Stepwise mutation of a minibinder against Nonlabens glutamine cyclotransferase

The target was glutamine cyclotransferase from Nonlabens.

Target sequence: MKWTFFLFFICMMAQGQKTDKGFDLMADSFYGVDDFAAIYYGKNGAFIKKKGKETQQFYDVLLGDLTEVDLINPLSILLFYKDTQTVVLLDNRLNEKQRISLNQLSPSRFYEHAKLAGERRLWLHDLDQNRLELYDYINNRTLISTAVLKDDISQLLSDYNFCHVVSKNYIETYNSYGSKTATMPFVEGSLLDYDFESLIILKDHQVKVMRMDKEYRFRESEITTRSISEKEVNSLYLKNGKLYIWTGKRVDVYTINLIKN

Starting binder sequence: MPGLTPEERRINEALIREAIALRREVYRLQGLPFDDEAGQRRKLRRLNQEDLEIMVEFAQRLVAYQTEDDAREFERYFYPDGRPRR

Modelled complex:
Amino acid sequence: MKWTFFLFFICMMAQGQKTDKGFDLMADSFYGVDDFAAIYYGKNGAFIKKKGKETQQFYDVLLGDLTEVDLINPLSILLFYKDTQTVVLLDNRLNEKQRISLNQLSPSRFYEHAKLAGERRLWLHDLDQNRLELYDYINNRTLISTAVLKDDISQLLSDYNFCHVVSKNYIETYNSYGSKTATMPFVEGSLLDYDFESLIILKDHQVKVMRMDKEYRFRESEITTRSISEKEVNSLYLKNGKLYIWTGKRVDVYTINLIKN
Amino acid sequence: MPGLTPEERRINEALIREAIALRREVYRLQGLPFDDEAGQRRKLRRLNQEDLEIMVEFAQRLVAYQTEDDAREFERYFYPDGRPRR
């Protein structure tokens, strides 16, 4: 009898176990999670990192509104301030490592998006020419410029090797040589995030997982179409097989089974 | 990291060596000089073992993807026998 109850107890615990239940987040913005499971958010103009009981912040009123954050490298955190054309790189304690003024590039262009593209390189969206550029900020040199992009760009989703350019009707994938390697249809009004090889698409409470194949094209994963219960989603982020959904006051966390490769 | 046993320190130093070797390869693949190894080691020594393992995996992913992307870009401009495409 005791051994029978013990076996049932173990089975019930294993079957009842869920991944992270989420956490409350009262913030102006949620910027996502890094590989160390630290969370990043905005409050009263400050950029805030929290991991466990540790909190750091970065704020500089002269930079204007923070428009874009890249958390792919937790040791080199990218902040982009579009209105002042400034990229700030922070270390893992949010100390400023470098400040890059895009206004000082020659020729001067207006950049709409900036993402990390290497240890010393950026993906830049040149709005004036509507091109994607690969920029070496140490040597102040544009290494690669793509052909003119056909449409207005709403989002860049990237890692060091690929930049996925999101427009109204499609997502175009560019490699670090500036070559377009893939095009995928896209339905406007979806929320997106990307984490090395994996793209999440949220539309109408349905989450679709896409995986890059060996030709670097996104293919629908048979494993992971799921419904979510959240009524309104302010932002979402994919990191290490977890989907973080911010509803304005709370982050809900889902485990997404991402097949490695 | 203060408070590590000698064995824990040995494990962490091995992970740091691996992360540095992989980062050196990432810089090489990107055509960049790797000229601040001491600074990079100082940053890695602030990490615990779990975070060091994550940094090793991150660098492994970058090396793997860059290597595959280089092969794909080579094939764009060359036939398998090495002759240039027109």
């Amino acid at each position: 009898m005791k051994w029978t109850f013990f076996l049932f107890f173990i089975c019930m615990m294993a079957q009842g176990q869920k991944t992270d239940k989420g956490f409350d987040l009262m913030a102006d913005s949620f910027y996502g999670v890094d590989d160390f499971a630290a969370i990043y958010y905005g409050k009263n103009g400050a950029f805030i990192k929290k991991k466990g009981k540790e909190t750091q912040q970065f704020y500089d009123v002269l930079l204007g509104d923070l428009t874009e954050v890249d958390l792919i490298n937790p040791l080199s955190i990218l902040l982009f301030y579009k209105d002042t054309q400034t990229v700030v790189l922070l270390d893992n304690r949010l100390n400023e490592k470098q400040r890059i003024s895009l206004n000082q590039l020659s020729p001067s262009r207006f950049y709409e998006h900036a993402k990390l593209a290497g240890e010393r390189r950026l993906w830049l969206h040149d709005l004036d020419q509507n091109r994607l550029e690969l920029y070496d900020y140490i040597n102040n040199r544009t290494l690669i410029s793509t052909a003119v992009l056909k449409d207005d760009i709403s989002q860049l989703l990237s890692d060091y090797n690929f930049c996925h350019v999101v427009s109204k009707n499609y997502i175009e994938t560019y490699n670090s040589y500036g070559s377009k390697t893939a095009t995928m249809p896209f339905v406007e009004g979806s929320l997106l995030d990307y984490d090395f090889e994996s793209l999440i698409i949220l539309k109408d409470h349905q989450v679709k997982v896409m995986r890059m194949d060996k030709e670097y094209r996104f293919r629908e994963s048979e494993i992971t179409t799921r419904s979510i219960s959240e009524k309104e989603v302010n932002s979402l982020y994919l990191k290490n097989g977890k989907l973080y959904i911010w509803t304005g006051k709370r982050v809900d966390v889902y485990t997404i089974n991402l097949i490695k490769n | 990291m203060p408070g590590l046993t000698p064995e824990e320190r040995r494990i962490n130093e091995a992970l740091i060596r691996e992360a540095i070797a992989l980062r050196r390869e990432v810089y090489r693949l990107q055509g960049l000089p790797f000229d601040d190894e001491a600074g990079q080691r100082r940053k890695l020594r602030r990490l615990n073992q779990e975070d060091l393992e994550i940094m090793v995996e991150f660098a492994q992913r970058l090396v793997a993807y860059q290597t595959e992307d280089d092969a794909r870009e080579f094939e764009r401009y060359f036939y398998p026998d090495g002759r240039p495409r027109r």

All structures, and all gains, losses and neutral effects described here, were computed rather than measured.

In step 1, Y27H was predicted to make little difference to binding. Tyr27, in the binder's first helix, had rested against target Glu119 and Arg120, whereas the smaller histidine reached only Glu119. The pose shifted, and binder Asp51 exchanged its contact with target Phe36 for polar bonds to Asn92 and Arg93, which may have offset the loss. The starting design remained the parent.

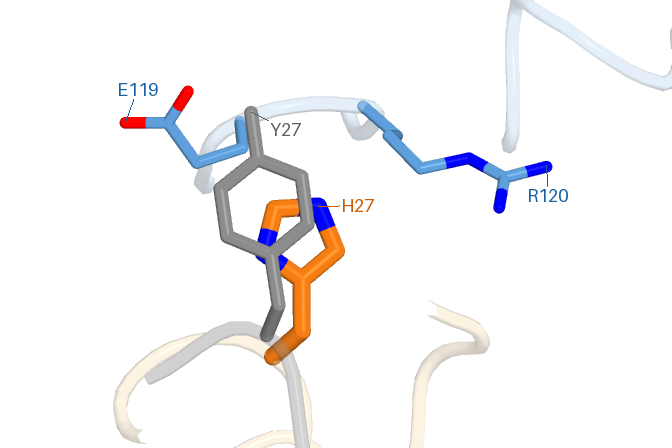
Y27H beside target Glu119 and Arg120, with the old side chain in gray, the new one in orange and target residues in blue. Throughout, dashed lines are the polar contacts of just the one model drawn; the text goes by what most predictions agree on, which may be fewer bonds.

Step 2 compared E73V with the parent, and the computed outcome was strongly negative for binding. Glu73, in the third helix, had hydrogen-bonded to target Asn175 and Ser179 and lain against Tyr177. The variant could not be placed reliably on the target. Valine is short, cannot form those bonds and is less suited to a helix, any of which may have contributed. The mutation was discarded.

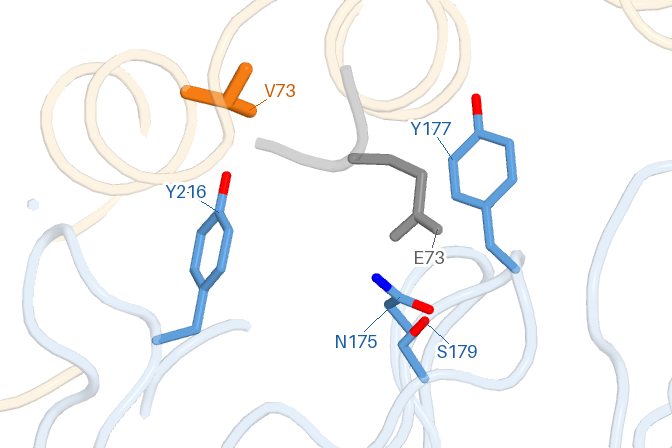
E73V laid onto the earlier design's pose, with target Asn175, Tyr177, Ser179 and Tyr216.

Predicted affinity after R46P and F58M, in step 3, was much lower, and no dependable binding mode emerged. Binder Arg46 had only grazed target Arg93, but Phe58, in the third helix, had nestled among target Ile72, Asn73, Tyr160 and Phe196. Methionine may have filled this largely hydrophobic site less well, or proline may have distorted the second helix. Neither mutation was kept.

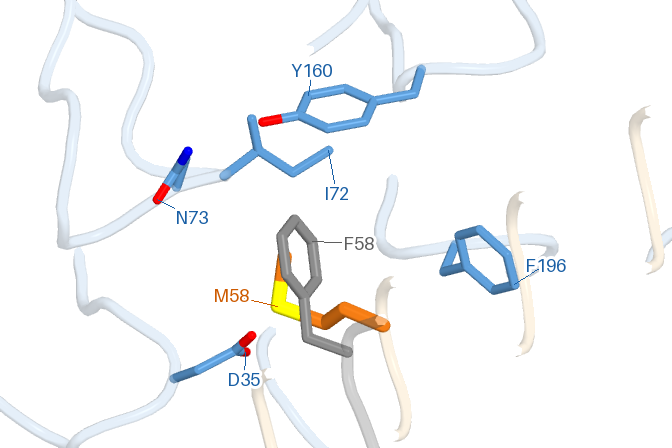
F58M with target Asp35, Ile72, Asn73, Tyr160 and Phe196.

With Q66L and E68D in step 4, the binder was expected to hold the target far more loosely, and its placement became uncertain. Leucine removed the hydrogen bond from binder Gln66 to target Asn161. Binder Glu68 had scarcely reached target Tyr216, although aspartate there could have weakened the third helix. The two effects were not separable, and the parent was retained.

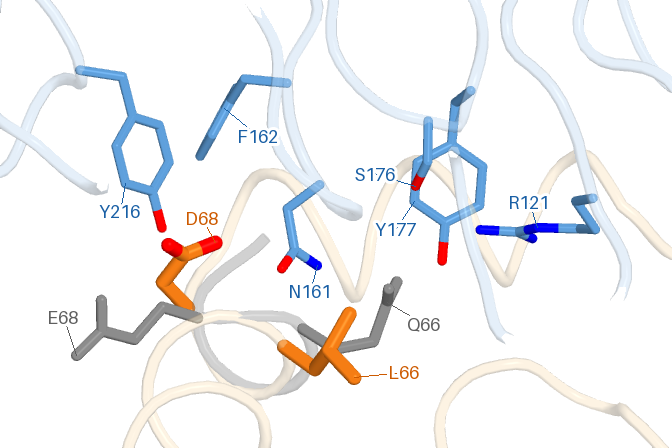
Q66L and E68D laid onto the earlier design's pose, with target Arg121, Asn161, Phe162, Ser176, Tyr177 and Tyr216.

Relative to the parent, D69F in step 5 gave a better predicted binder. Asp69, in the third helix, had touched target Asn175 and hydrogen-bonded to Ser176 and, through backbone, to Tyr216. Phenylalanine gave up those bonds and instead settled against target Asn161, Phe162, Asn175 and Tyr177. Covering this partly aromatic surface with a ring probably outweighed the lost polar contacts, though the pose also shifted, bringing binder Glu50 and Asp51 into salt bridges with target Lys51 and Arg93, respectively. This variant became the parent.

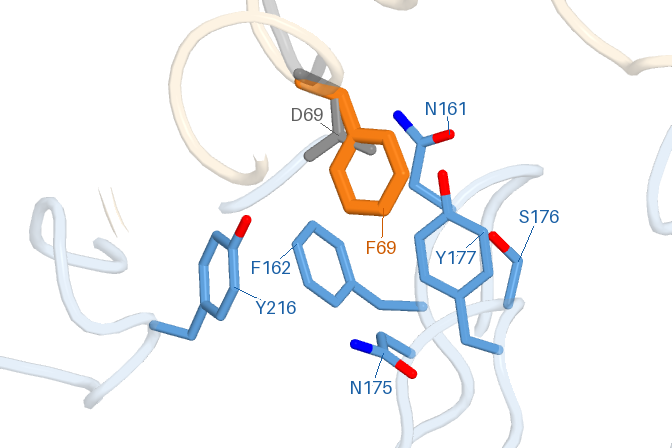
D69F with the old binder laid onto the new pose, showing target Asn161, Phe162, Asn175, Ser176, Tyr177 and Tyr216.

Once M55E and F69G were made in step 6, the modelled interaction was severely undermined, leaving no trustworthy pose. Both positions lay in the third helix. Glutamate put a charge where Met55 had met the hydrophobic target Leu75, and glycine removed the ring just gained while making the helix more flexible. Either could account for the result, and both were dropped.

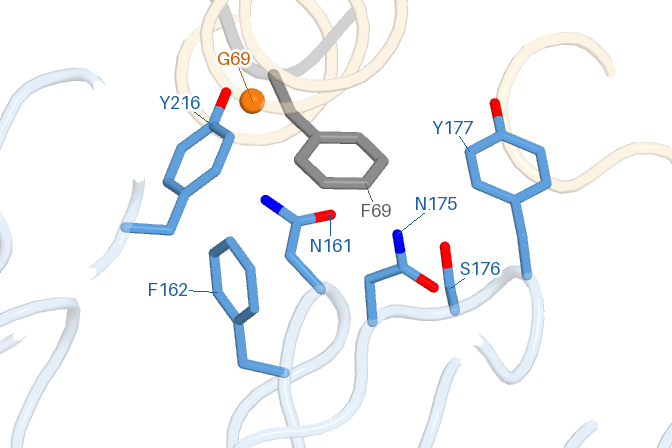
F69G with target Asn161, Phe162, Asn175, Ser176, Tyr177 and Tyr216.

In step 7, E68V with R76F was predicted to be roughly neutral. Binder Glu68 had lacked a stable partner, and valine only brushed target Tyr177. Binder Arg76 had leaned on target Tyr216, a contact that phenylalanine did not maintain. Both third-helix positions appeared peripheral, and the shifted pose merely traded some contacts for others. The parent was unchanged.

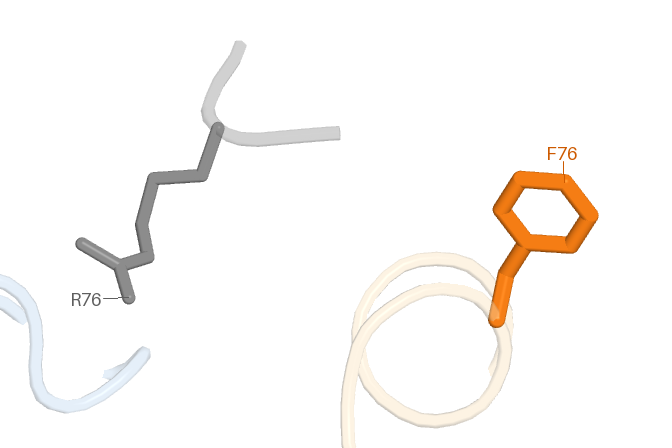
R76F with the old binder laid onto the new pose and no target residue near enough to be drawn.

Step 8 combined Q30L, E68D and F69Q, with a strongly negative computed outcome and no reliable placement. Leucine could not reproduce the hydrogen bond from Gln30, in the binder's first helix, to the backbone of target Glu119. Glutamine at binder position 69 lacked the ring that had covered target Phe162 and Tyr177. Asp68 replaced a residue without a steady contact but, as in step 4, may have destabilized the helix. No single cause could be assigned, and the set was rejected.

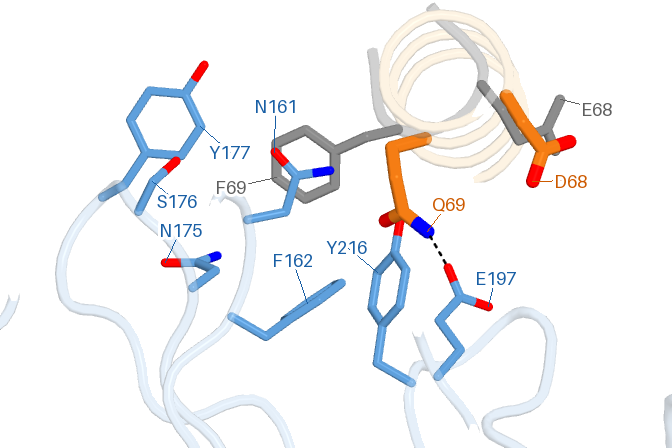
F69Q and E68D with target Asn161, Phe162, Asn175, Ser176, Tyr177, Glu197 and Tyr216.

Predicted affinity following D51E, Y65S and E68R, all in the third helix, was far lower in step 9. Glu51 preserved the bonds to target Asn92 and Arg93 and added contact with Phe36. Arg68 formed a salt bridge with target Glu197 but approached the like-charged Lys260. Tyr65 had spanned target Asp159, Asn161, Phe196 and Glu197, hydrogen-bonding to both acids, whereas serine bonded only to Asn161. Loss of this broad contact was a plausible cause, though it was not isolated. The parent was kept.

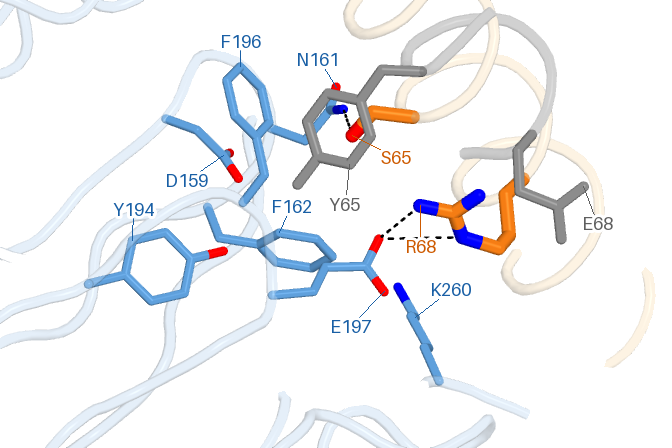
Y65S and E68R with target Asp159, Asn161, Phe162, Tyr194, Phe196, Glu197 and Lys260.

With K43E and Q66Y in step 10, the binder was expected to hold the target more tightly. Lys43, in the second helix, had no stable contact in the parent and had sat near the like-charged target Lys97 in the starting design. Glutamate formed a salt bridge with Lys97 and also lay against Leu75. Binder Tyr66 replaced the hydrogen bond to target Asn161 with packing against Tyr160 and Asn161. The pose shifted, returning binder Asp51 to target Phe36 and Lys51. Complementary charge and added surface may both have helped, and the pair was carried forward.

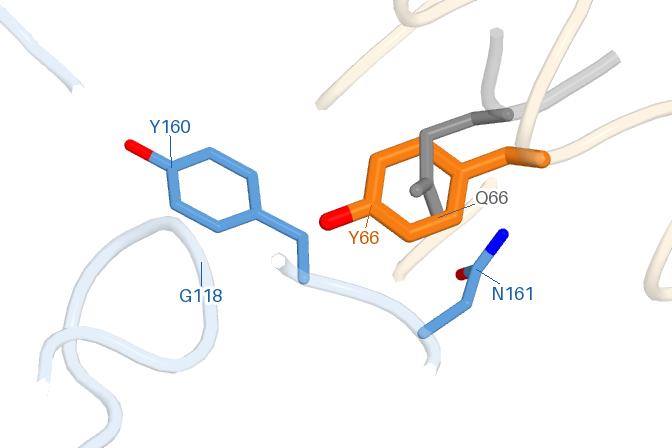
Q66Y with target Gly118, Tyr160 and Asn161.

Relative to this parent, Q30P in step 11 gave a poorer predicted binder. Gln30 had hydrogen-bonded to the backbone of target Glu119 and, through backbone, to Arg121. Proline, which has no hydrogen-bond donor and tends to break helices, lay instead against target Asn161 in an altered pose. The salt bridge from binder Asp35 to target Arg120 also disappeared, suggesting that this end of the interface had been displaced. Gln30 was retained.

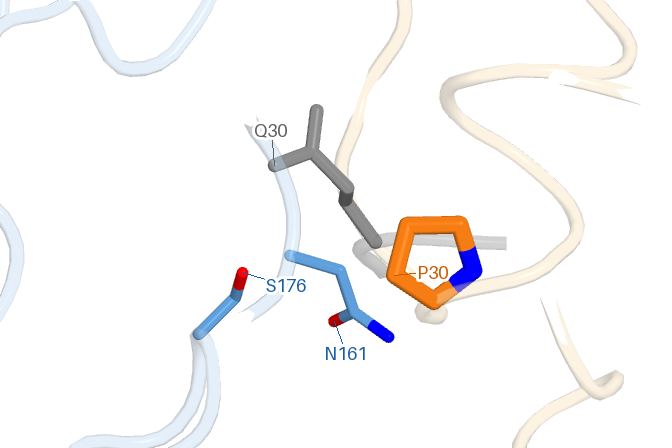
Q30P with the old binder laid onto the new pose, showing target Asn161 and Ser176.

Once A59L and D70N were made in step 12, the modelled interaction was weakened. In the third helix, neither alanine nor leucine at position 59 engaged the target steadily, and Asn70 lost the faint contact of Asp70 with target Tyr177. A backbone hydrogen bond between binder Tyr65 and target Asn161 was also lost. These small differences did not clearly explain the decline. Both mutations were discarded.

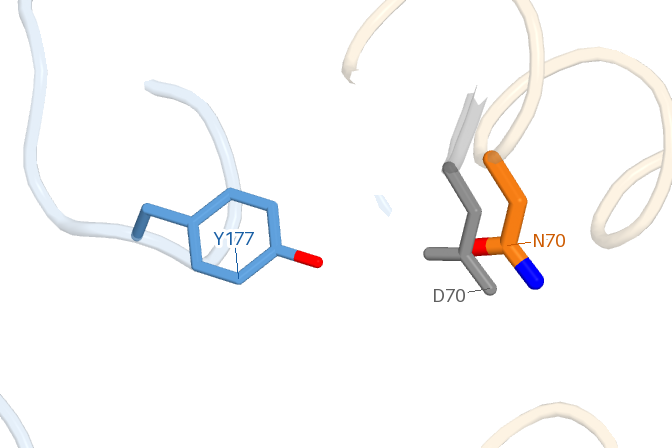
D70N with target Tyr177.

In step 13, E13Q with M55Y was predicted to impair binding. Position 13, in the first helix, had no lasting target contact before or after. Binder Met55 had touched both Phe36 and Leu75 of the target, while tyrosine kept only Leu75, and binder Asp51 also lost Phe36. The rigid ring may have fitted this hydrophobic patch less well than flexible methionine. The parent stood.

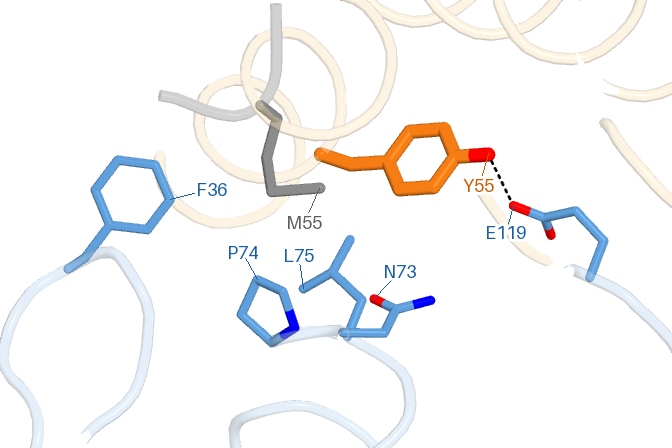
M55Y with target Phe36, Asn73, Pro74, Leu75 and Glu119.

Step 14 tested Y27W, Q30I and E68K, and the computed outcome was negative for binding. Binder Trp27 kept tyrosine's contacts with target Glu119 and Arg120, and Lys68 gained a salt bridge to target Glu197 and contact with Tyr216. Ile30, however, lost the hydrogen bonds of Gln30 and hardly reached target Arg121. In the shifted pose, binder Glu73 also lost its bond to target Asn175. The missing hydrogen bonds may have outweighed the gains, and none of the mutations was adopted.

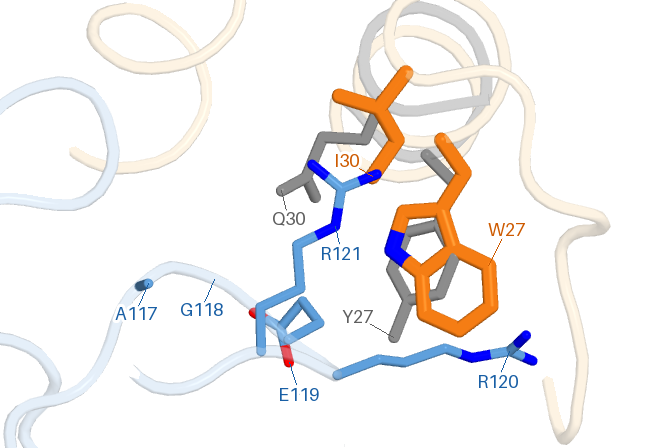
Q30I and Y27W with target Ala117, Gly118, Glu119, Arg120 and Arg121.

Predicted affinity following L32Y, Y66Q and Y77R, in step 15, was higher. Leu32, in the loop after the first helix, had touched target Glu119 and Arg120. Tyrosine lay against Arg120, Arg121 and Asp136, a charged surface that plausibly suited a polar aromatic ring. Restoring binder Gln66 recovered the hydrogen bond to target Asn161, while position 77 stayed marginal, its slight contact moving from target Ser179 to Tyr177. Tyr32 was a likely contributor but was not tested alone. All three mutations were kept.

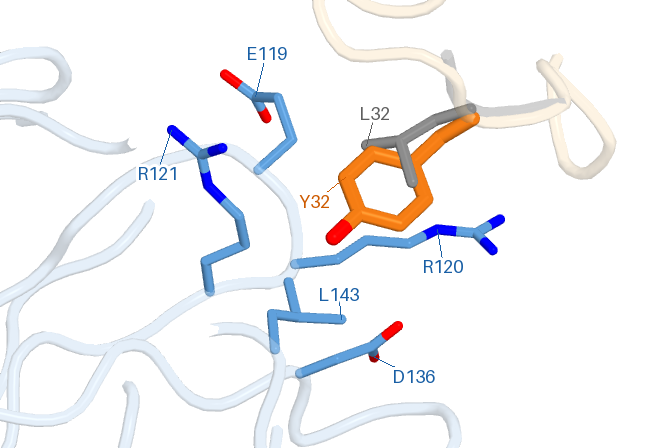
L32Y with target Glu119, Arg120, Arg121, Asp136 and Leu143.

This variant was the best overall. It differed from the start by L32Y, K43E, D69F and Y77R, and was predicted to bind far better, with a confidently modelled interface.

Final binder sequence: MPGLTPEERRINEALIREAIALRREVYRLQGYPFDDEAGQRRELRRLNQEDLEIMVEFAQRLVAYQTEFDAREFERRFYPDGRPRR

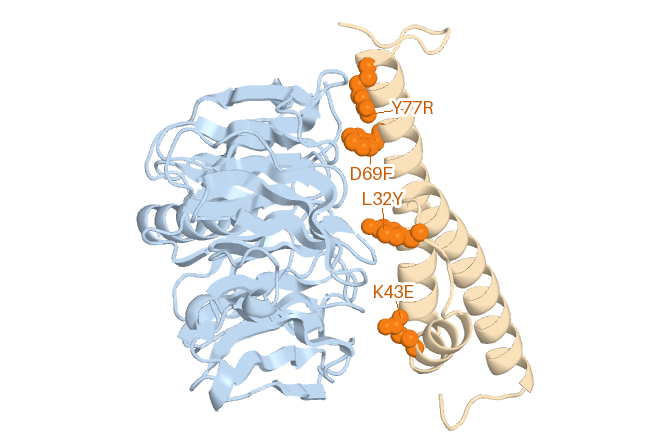
The final complex, with the target in pale blue, the binder in pale orange and side chains differing from the start as orange spheres.

Overall, the predictions favored a binder whose third helix laid large side chains along the target: flexible, hydrophobic Met55 against Phe36, Pro74 and Leu75, Phe58 and Leu62 against Phe196, Tyr65 across Asp159, Asn161 and Glu197, and Phe69 against Phe162 and Tyr177. Of these, only Phe69 was shown to help by a single mutation. Polar support came from binder Glu73 bonding to target Asn175, from glutamine or tyrosine at position 66 beside target Asn161, and from acids at positions 43 and 51 facing target Lys97 and Lys51, respectively. Around target Glu119 to Arg121, the favored binder offered hydrogen-bonding Gln30, aromatic Tyr32 and acidic Asp35.

The predictions disfavored valine at binder position 73 and proline at position 30. Less certainly, because the mutations came in combinations, they argued against losing the rings at 58, 65 or 69, placing glutamate or tyrosine at 55, aliphatic residues at 30 or 66, proline at 46 or aspartate at 68. A basic residue at 68 reached target Glu197, but did not make up for the changes that accompanied it.